Editing an antibody against a sigma factor, one design at a time

The surface this antibody covered was a mostly helical patch on a sigma-70 family RNA polymerase sigma factor from Actinomycetes. It mixed greasy side chains with charged ones, notably acids, and ran into a short loop. All structures and outcomes here were computed by a model, with no experimental check.

Target sequence: MLRSALARLKPEEREVLGLVAWEDLTVAEAGRVLDIPAGTARRLLHQARKTLRETPEVAALLRVPTT

Starting antibody Fv: VH: QVQLQESGPGLVKPSETLSLTCTVSGGSISSKYYHWGWIRQPPGKGLEWIGSIHYSGSTYYNPSLKSRVTISVDTSKNQFSLKMNSMTAADTAVYYCARAIQPLFPPPGSGPAGLFSYWGQGTLVTVSS VL: QSALTQPPSVSGAPGQRVAISCTGSSANIGAGNSAHWYQQLPRTAPKLLIYGDNIQASGVPDRFSGSQSGTSASLVITGLQPEDEADYFCQSVDNSLGASVFGTGTKVTVL

Structure prediction before any mutation:
Amino acid sequence: MLRSALARLKPEEREVLGLVAWEDLTVAEAGRVLDIPAGTARRLLHQARKTLRETPEVAALLRVPTT
Amino acid sequence: QVQLQESGPGLVKPSETLSLTCTVSGGSISSKYYHWGWIRQPPGKGLEWIGSIHYSGSTYYNPSLKSRVTISVDTSKNQFSLKMNSMTAADTAVYYCARAIQPLFPPPGSGPAGLFSYWGQGTLVTVSS
Amino acid sequence: QSALTQPPSVSGAPGQRVAISCTGSSANIGAGNSAHWYQQLPRTAPKLLIYGDNIQASGVPDRFSGSQSGTSASLVITGLQPEDEADYFCQSVDNSLGASVFGTGTKVTVL
């Protein structure tokens, strides 16, 4: 279920998401790891979350508010 | 800023072993987010990945070269190295070291053969008698 | 034979658009593996230019763009500048070889 949802992401979107969600990096730190601008890393993360949110079986997992 | 610098002999005799070292500065070789690679380029030709190493000691080699290549890491010196046995004229090339991103979600069936974001300046190795 | 094939050369006048193809297979780009692009200026090391689906590395002008579809990738340079005269290489992972593979390389000439 989660594995098939991650497969819908472009490889670079998946990498940014993984660095933030599993490695607990900030988006700016993830951008530095990937040698990309922080704004680019934010866009990739936004797109990754949007794609997962549009996947019904994962939507509930992503609705926890971030403060 | 991370910088990589190749060092080693510029001339190797046929059948001898090439030994090159890459010194990393401005950053640590002991990062879980990167692995370290060797790439070569014969004069006027394209790029060939030789192999890569993670600081933990895990190595990944181009299958066409694997039988004669050894890559090693020395974390105390912030360096990684290439040995290539049985050199021939066909091995004459510019040799580069480079830093690659260690992907969290690597492609199946291969080691982290990576996205090389930082490169050394390269060193020409000529194989001649 | 290279797993990723590029035209040996392309040319354009300043201000024009050039495109460089990178033809792969079901074992590399066609397997969903990203294509990356490197610029190599004369007598220098390669520099990462584009990775993935049109992600520009830091400091890369927006006139450089990339795309991939099916088994192939493309690098496009718009507004061609004299300093864009260089060799360009694509790169991907080939699952059947178990290796990183670089394309055959393309020389861009600015007329």
């Amino acid at each position: 279920m989660l594995r098939s949802a991650l497969a819908r992401l472009k490889p670079e979107e998946r990498e940014v998401l993984g660095l933030v969600a599993w490695e607990d990096l900030t988006v700016a730190e993830a951008g530095r790891v990937l040698d990309i601008p922080a704004g680019t890393a934010r866009r990739l993360l936004h797109q990754a979350r949007k794609t997962l949110r549009e996947t019904p079986e994962v939507a509930a997992l992503l609705r926890v508010p971030t403060t | 800023q991370v910088q990589l610098q190749e060092s080693g002999p510029g001339l190797v005799k046929p059948s001898e072993t090439l030994s090159l070292t890459c010194t990393v500065s401005g950053g640590s070789i002991s990062s879980k987010y990167y692995h370290w690679g060797w790439i070569r380029q014969p004069p006027g030709k394209g790029l060939e990945w030789i192999g890569s190493i993670h600081y933990s000691g895990s190595t990944y080699y181009n299958p066409s070269l694997k039988s004669r290549v050894t890559i090693s890491v020395d974390t105390s010196k912030n360096q990684f190295s290439l040995k290539m046995n049985s050199m021939t004229a066909a091995d004459t090339a510019v040799y580069y070291c480079a830093r690659a991103i260690q992907p969290l979600f690597p492609p199946p069936g291969s080691g982290p053969a990576g996205l090389f974001s930082y490169w050394g300046q390269g060193t020409l190795v000529t194989v001649s008698s | 034979q290279s797993a990723l094939t590029q035209p040996p050369s392309v040319s354009g006048a300043p201000g024009q658009r050039v495109a460089i193809s990178c033809t792969g297979s079901s074992a590399n780009i066609g397997a969903g593996n990203s294509a990356h692009w490197y610029q190599q200026l004369p007598r220098t090391a390669p520099k990462l230019l584009i990775y993935g689906d049109n992600i520009q590395a830091s400091g890369v002008p927006d006139r450089f763009s990339g795309s991939q579809s099916g088994t192939s990738a493309s690098l496009v340079i718009t507004g061609l500048q004299p300093e864009d005269e260089a060799d360009y290489f694509c790169q991907s992972v080939d699952n059947s070889l178990g290796a990183s593979v670089f394309g055959t390389g393309t020389k861009v000439t600015v007329l």

Numbering is sequential along each chain. Antibody residues are marked VH or VL, and unmarked residues belong to the target.

At the start, the VH loops covered the target's Leu19, Val33 and Leu34 and reached its acids Glu15, Glu23 and Asp35. VL met Lys10, Glu12, Ile36 and Leu44. Each design was built on, and compared with, the best so far, called the incumbent.

1. VH Pro103 to Glu and VH Ser117 to Lys in CDR-H3, with VL Gly52 to His in CDR-L2, were predicted to weaken binding sharply. The model could not place the antibody reliably. VH Ser117 had hydrogen-bonded to Asp35, while the proline had grazed Glu15 and the glycine Glu12. A new acid near Glu15 may have been repelled, but the edits could not be separated.

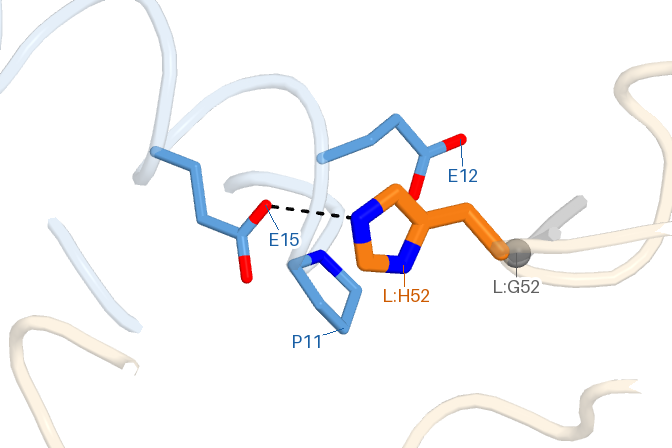
VL Gly52 to His near the target's Pro11, Glu12 and Glu15, with the old side chain gray, the new one orange and target residues blue. In every panel, a dashed line is a polar contact in that particular model; the text goes by what most predictions agree on, which may be fewer bonds.

2. VH Lys32 to Arg and VH Tyr33 to Phe in CDR-H1, plus VH Phe105 to Leu in CDR-H3, brought a large predicted loss of binding. No dependable pose emerged. The lysine had formed a salt bridge with Glu23, the tyrosine had hydrogen-bonded to it, and VH Phe105 had lain against Arg14, Glu15, Gly18 and Trp22. Though conservative on paper, the set removed a hydroxyl and a broad, flat ring.

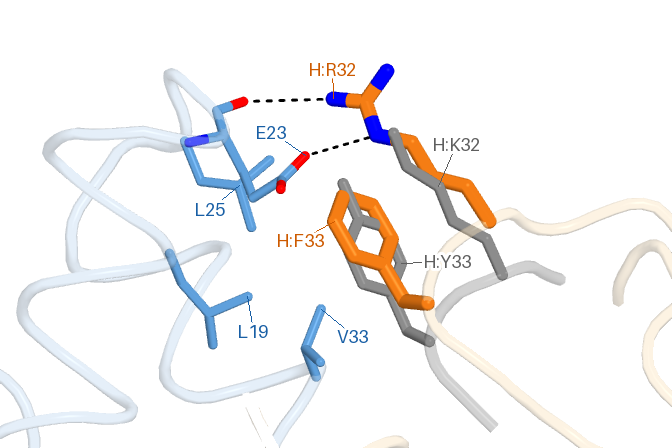
VH Tyr33 to Phe and VH Lys32 to Arg, with the target's Leu19, Glu23, Leu25 and Val33.

3. VL Gly32 to Pro, in CDR-L1, left predicted binding about the same. The glycine had only brushed Pro11, and the proline made no lasting contact, so little seemed at stake here. The edit was not kept.

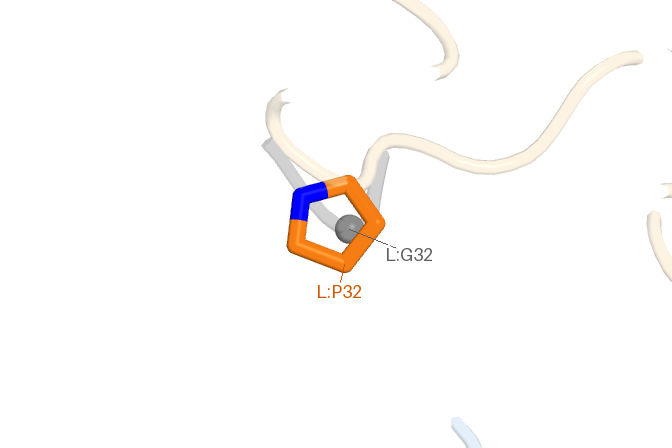
VL Gly32 to Pro, with no target residue close enough to be drawn.

4. VL Asp53 to Glu, in CDR-L2, made no real difference to predicted binding. The longer acid preserved the salt bridge to Lys10, suggesting that either length could serve. Nearby, VL Tyr51 traded its packing on Glu12 for contact with Asp35. The starting design remained the incumbent.

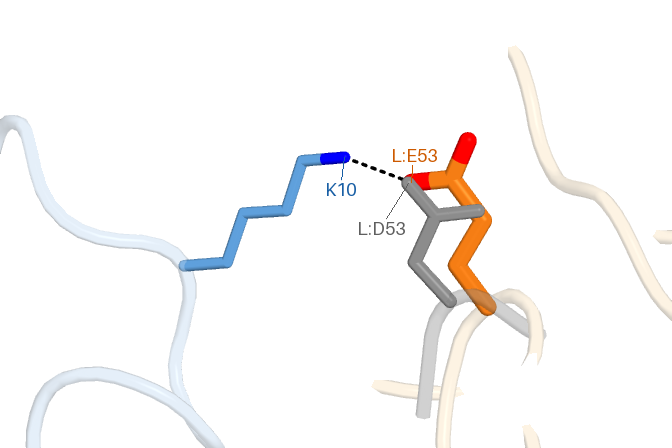
VL Asp53 to Glu beside the target's Lys10.

5. VH Tyr33 to Gly, VH Tyr34 to Gln, VL Tyr51 to Phe and VL Ala57 to Lys were together predicted to weaken binding greatly. The pose became uncertain. VH Tyr33 had covered Leu19 and Val33, while VH Tyr34 and the framework residue VL Tyr51 had hydrogen-bonded to the backbone of Val33 and Leu34, respectively. The alanine had scarcely reached Asp35. Stripping so much ring surface and hydrogen bonding at once was a plausible cause.

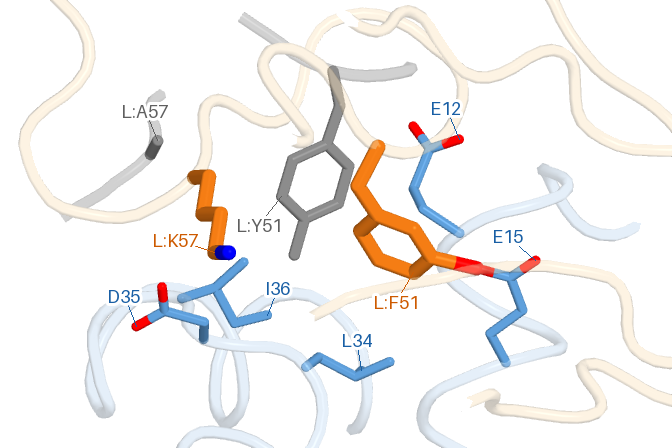
VL Tyr51 to Phe and VL Ala57 to Lys, with the target's Glu12, Glu15, Leu34, Asp35 and Ile36.

6. With VH Ile101 to Val and VH Phe105 to Tyr in CDR-H3, and VL Ser58 to Met in CDR-L2, predicted binding fell steeply. The model found no convincing arrangement. The isoleucine had rested on Leu34, and the serine had skimmed the target's loop from Asp35 to Pro37. Valine may have fallen short, or the added hydroxyl may have fitted poorly against the helix near Gly18.

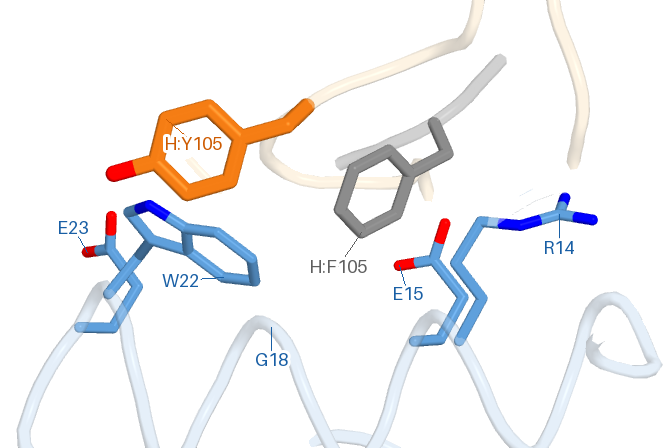
VH Phe105 to Tyr, laid onto the earlier design's pose, with the target's Arg14, Glu15, Gly18, Trp22 and Glu23.

7. VH Arg99 to Tyr, VH Phe105 to Leu, VL Tyr51 to Asn and VL Asp53 to Lys were predicted to leave binding much weaker. No trustworthy complex formed. The edits removed the charges that had paired with Asp35 and Lys10, put a positive charge where Lys10 had met a negative one, and took away rings that had packed against the target. Any of these could have contributed.

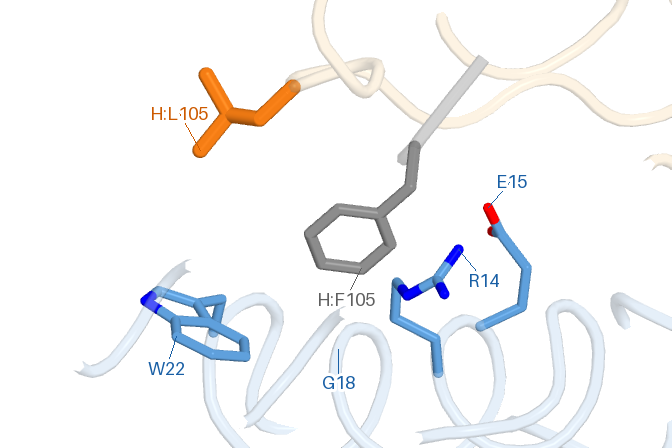
VH Phe105 to Leu, laid onto the earlier design's pose, with the target's Arg14, Glu15, Gly18 and Trp22.

8. VH Tyr33 to Met, on its own, was predicted to weaken binding. Methionine touched Glu23 and Leu25 but gave up the hydrogen bond to Glu23 and the packing on Leu19 and Val33. VH Tyr34 and VL Tyr51 also lost their bonds to the target's backbone, and new contacts elsewhere did not compensate. The site appeared to favor a ring with a polar tip, able to cover greasy residues while reaching an acid.

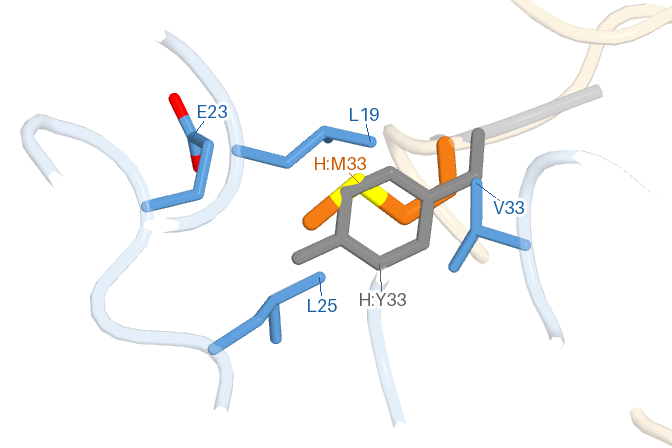
VH Tyr33 to Met among the target's Leu19, Glu23, Leu25 and Val33.

9. VH Tyr34 to His, VH Arg99 to Thr, VH Phe105 to Arg and VL Asp53 to Thr produced a severe drop in predicted binding. The antibody had no well-defined placement. The threonines could not replace the salt bridges to Asp35 and Lys10, and arginine brought a positive charge to a position that had faced Arg14. The effect of histidine, replacing a contact with Val33, could not be read from this mixture.

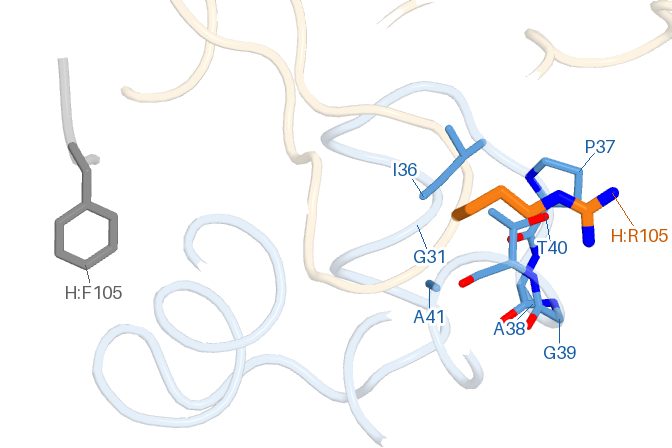
VH Phe105 to Arg, laid onto the earlier design's pose, with the target's Gly31 and Ile36 through Ala41.

10. VH Leu115 to Gln, in CDR-H3, was predicted to strengthen binding, and this design became the incumbent. The leucine had made no steady contact, and the glutamine only grazed Leu34. VH Phe105 picked up Leu6, while VL Tyr51 lost its hydrogen bond to the Leu34 backbone. These small shifts did not explain the gain.

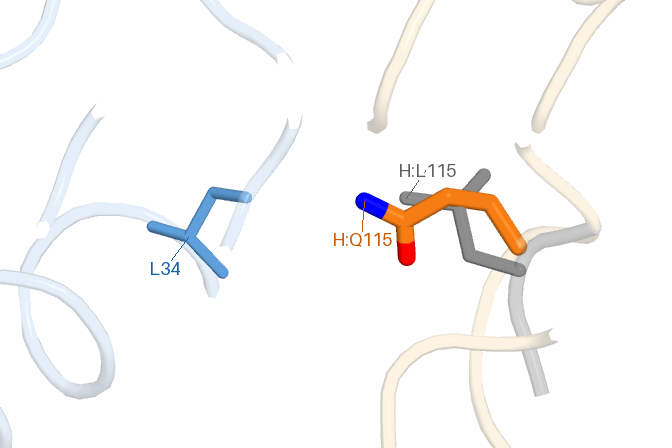
VH Leu115 to Gln near the target's Leu34.

11. VH Tyr34 to His, now alone, left predicted binding essentially unchanged and was not retained. Histidine kept the hydrogen bond to the Val33 backbone but not the packing on that residue. VH Tyr33 gained Leu25, while VH Leu104 slipped off Gly18 and Leu19 and VH Phe105 left Leu6. A smaller ring that could still donate the bond seemed sufficient.

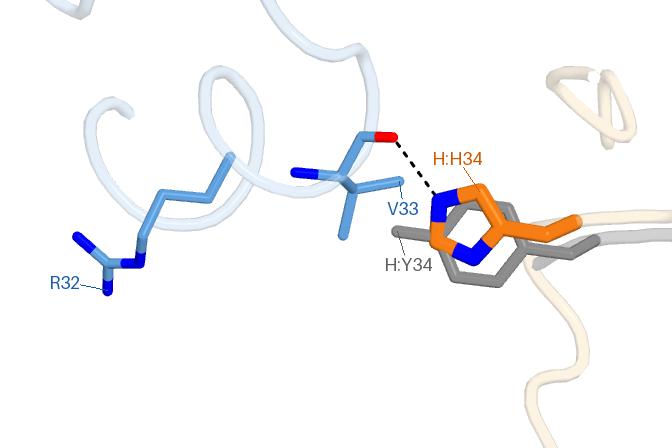
VH Tyr34 to His beside the target's Arg32 and Val33.

12. VH His35 to Asp in CDR-H1, VH Ile101 to Tyr in CDR-H3 and VL Gln56 to Arg in CDR-L2 were predicted to strengthen binding, and all passed into the new incumbent. Where isoleucine had touched only Leu34, tyrosine spread across Glu15, Leu19, Val33 and Leu34 and hydrogen-bonded to Glu15. VH position 35 stayed off the target, and VL position 56 still just brushed Ile36 and Pro37. The tyrosine was the likeliest contributor, though this design did not isolate it.

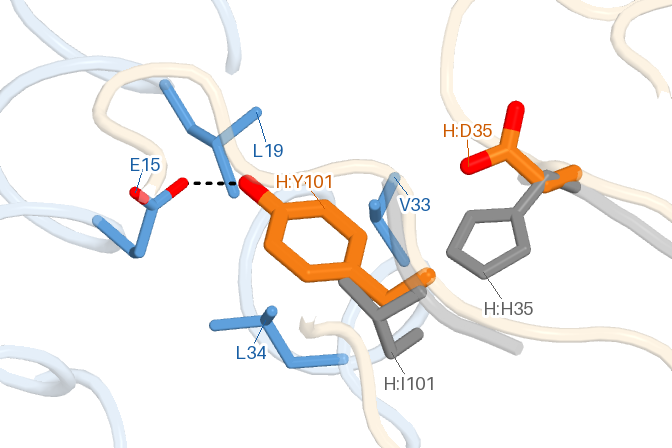
VH Ile101 to Tyr and VH His35 to Asp, with the target's Glu15, Leu19, Val33 and Leu34.

13. VH Tyr33 to Gly, VH Tyr34 to His, VH Ala100 to Gly and VH Tyr101 to Gly were predicted to weaken binding drastically. The model no longer settled on a pose. The alanine had made no steady contact, and the histidine had been tolerated alone. Suspicion therefore fell on the missing rings over Leu19 and Val33, and on the flexibility that glycines add to loops.

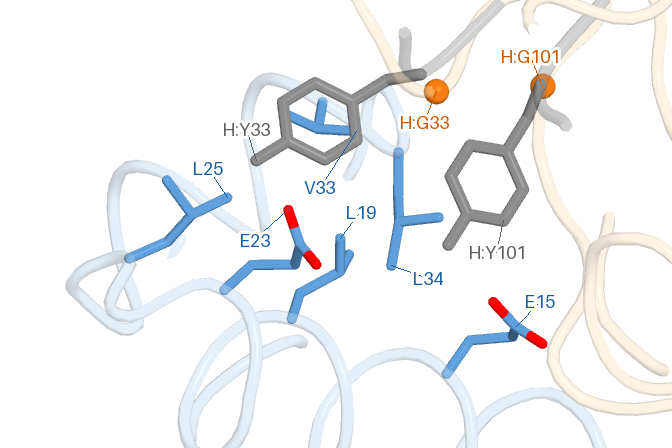
VH Tyr33 to Gly and VH Tyr101 to Gly, laid onto the earlier design's pose, with the target's Glu15, Leu19, Glu23, Val33 and Leu34.

14. The single edit VH Tyr101 to Lys was predicted to weaken binding by a wide margin. Lysine formed a salt bridge with Glu15 and still touched Val33 and Leu34, but it lost Leu19. A thin, charged chain probably made a poor substitute for a ring in such greasy surroundings, even with an acid to pair with.

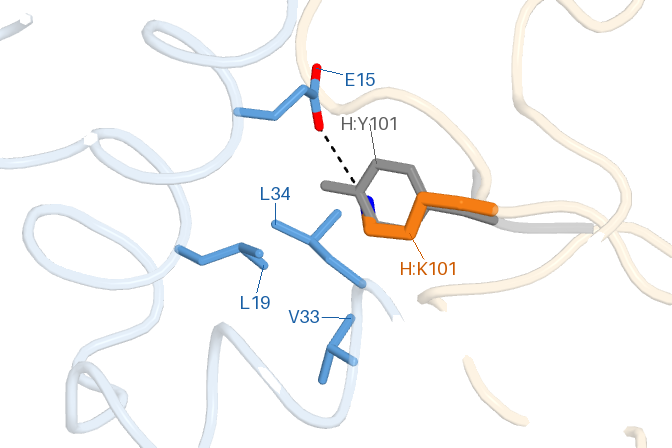
VH Tyr101 to Lys among the target's Glu15, Leu19, Val33 and Leu34.

15. VH Arg99 to Lys, VH Tyr101 to Gln, VL Ser34 to Pro and VL Ser58 to Arg gave far weaker predicted binding. Glutamine held only Leu34. Proline, in CDR-L1, exchanged a hydrogen bond to Glu12 for packing on Pro11, and VL position 58 swapped a backbone bond with Asp35 for a bond to the Ile36 backbone. VH Arg99, which merely grazed Val33 in this incumbent's model, gave way to a lysine with no steady contact. Losing the tyrosine probably mattered, given the previous design.

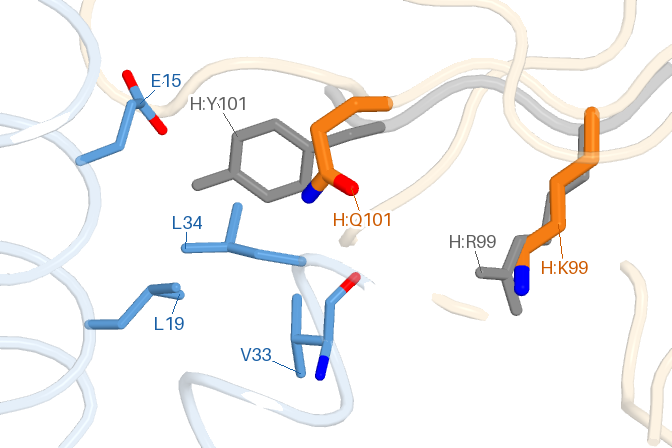
VH Tyr101 to Gln and VH Arg99 to Lys, with the target's Glu15, Leu19, Val33 and Leu34.

16. VH Lys32 to Ser, VH Tyr34 to His, VH Gly111 to Ile and VL Ala57 to Leu were predicted to strengthen binding, making this the incumbent. Serine gave up the salt bridge to Glu23, histidine kept both the bond and the packing at Val33, and the CDR-H3 isoleucine stayed clear of the target. Leucine, in CDR-L2, settled against Asp35, which alanine had hardly reached. VH Tyr33 gained Leu25, and VL Ser58 traded its backbone bond with Asp35 for packing on Pro37. Added packing may have helped, but no edit could be singled out.

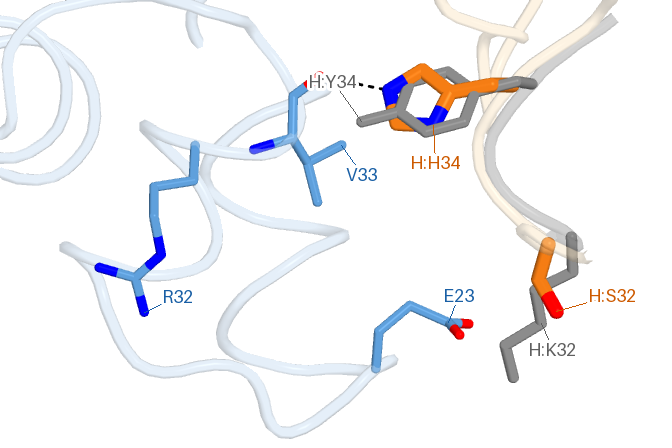
VH Tyr34 to His and VH Lys32 to Ser, with the target's Glu23, Arg32 and Val33.

17. VH Tyr101 to Met, VL Asp53 to Asn, VL Arg56 to Lys and VL Ser58 to Ile were predicted to weaken binding heavily. Methionine lost Leu19 and the hydrogen bond to Glu15, and neutral asparagine lost the salt bridge to Lys10. VH Tyr33 and VH Phe105 also dropped their bonds to Glu23 and Glu15. The lysine changed little, and although isoleucine lay along Asp35, Ile36 and Pro37, that extra packing apparently could not offset the losses.

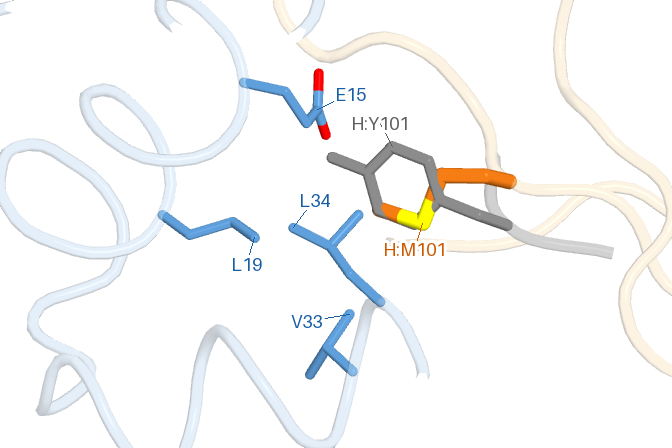
VH Tyr101 to Met among the target's Glu15, Leu19, Val33 and Leu34.

Design 16 was the best overall, with a confidently modelled interface and far stronger predicted binding than the start. It carried the edits from designs 10, 12 and 16.

Final antibody Fv: VH: QVQLQESGPGLVKPSETLSLTCTVSGGSISSSYHDWGWIRQPPGKGLEWIGSIHYSGSTYYNPSLKSRVTISVDTSKNQFSLKMNSMTAADTAVYYCARAYQPLFPPPGSIPAGQFSYWGQGTLVTVSS VL: QSALTQPPSVSGAPGQRVAISCTGSSANIGAGNSAHWYQQLPRTAPKLLIYGDNIRLSGVPDRFSGSQSGTSASLVITGLQPEDEADYFCQSVDNSLGASVFGTGTKVTVL

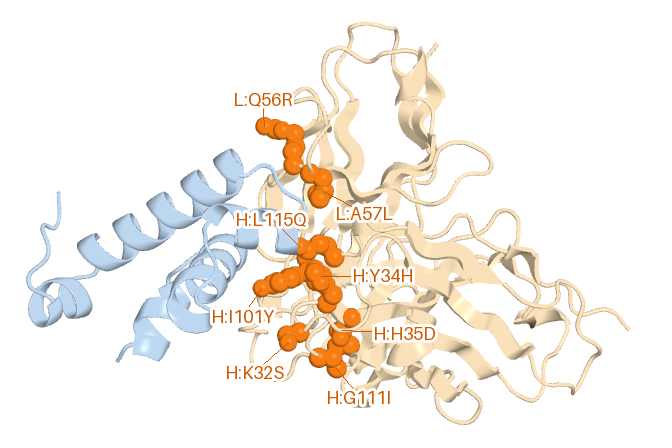
The final complex, with the target pale blue, the antibody pale orange and side chains that differ from the start shown as orange spheres.

For this target, the predictions favored tyrosines at VH 33 and VH 101, where the rings covered Leu19 and Val33 and the hydroxyls reached Glu23 and Glu15. These were the best-supported preferences, since a lone substitution at either weakened predicted binding. VH 34 accepted tyrosine or histidine as a donor to the Val33 backbone, and VL 53 accepted either acid opposite Lys10.

Other preferences rested on modelled contacts or combined edits. VH Leu104 and VH Phe105 lay against the helix around Gly18, with their backbones bonded to Glu15. VH Arg99, VH Ser117, VH Tyr118 and VL Leu57 surrounded Asp35, while VL Ser34, VL Tyr51 and VL Ile55 met Glu12. The salt bridge from VH 32 appeared dispensable.

The predictions argued against trading the central tyrosines for flexible or tiny side chains, even one offering a salt bridge. They also disfavored every design that replaced VH Phe105 or VH Arg99, or removed the negative charge at VL 53, although those changes were never tried alone.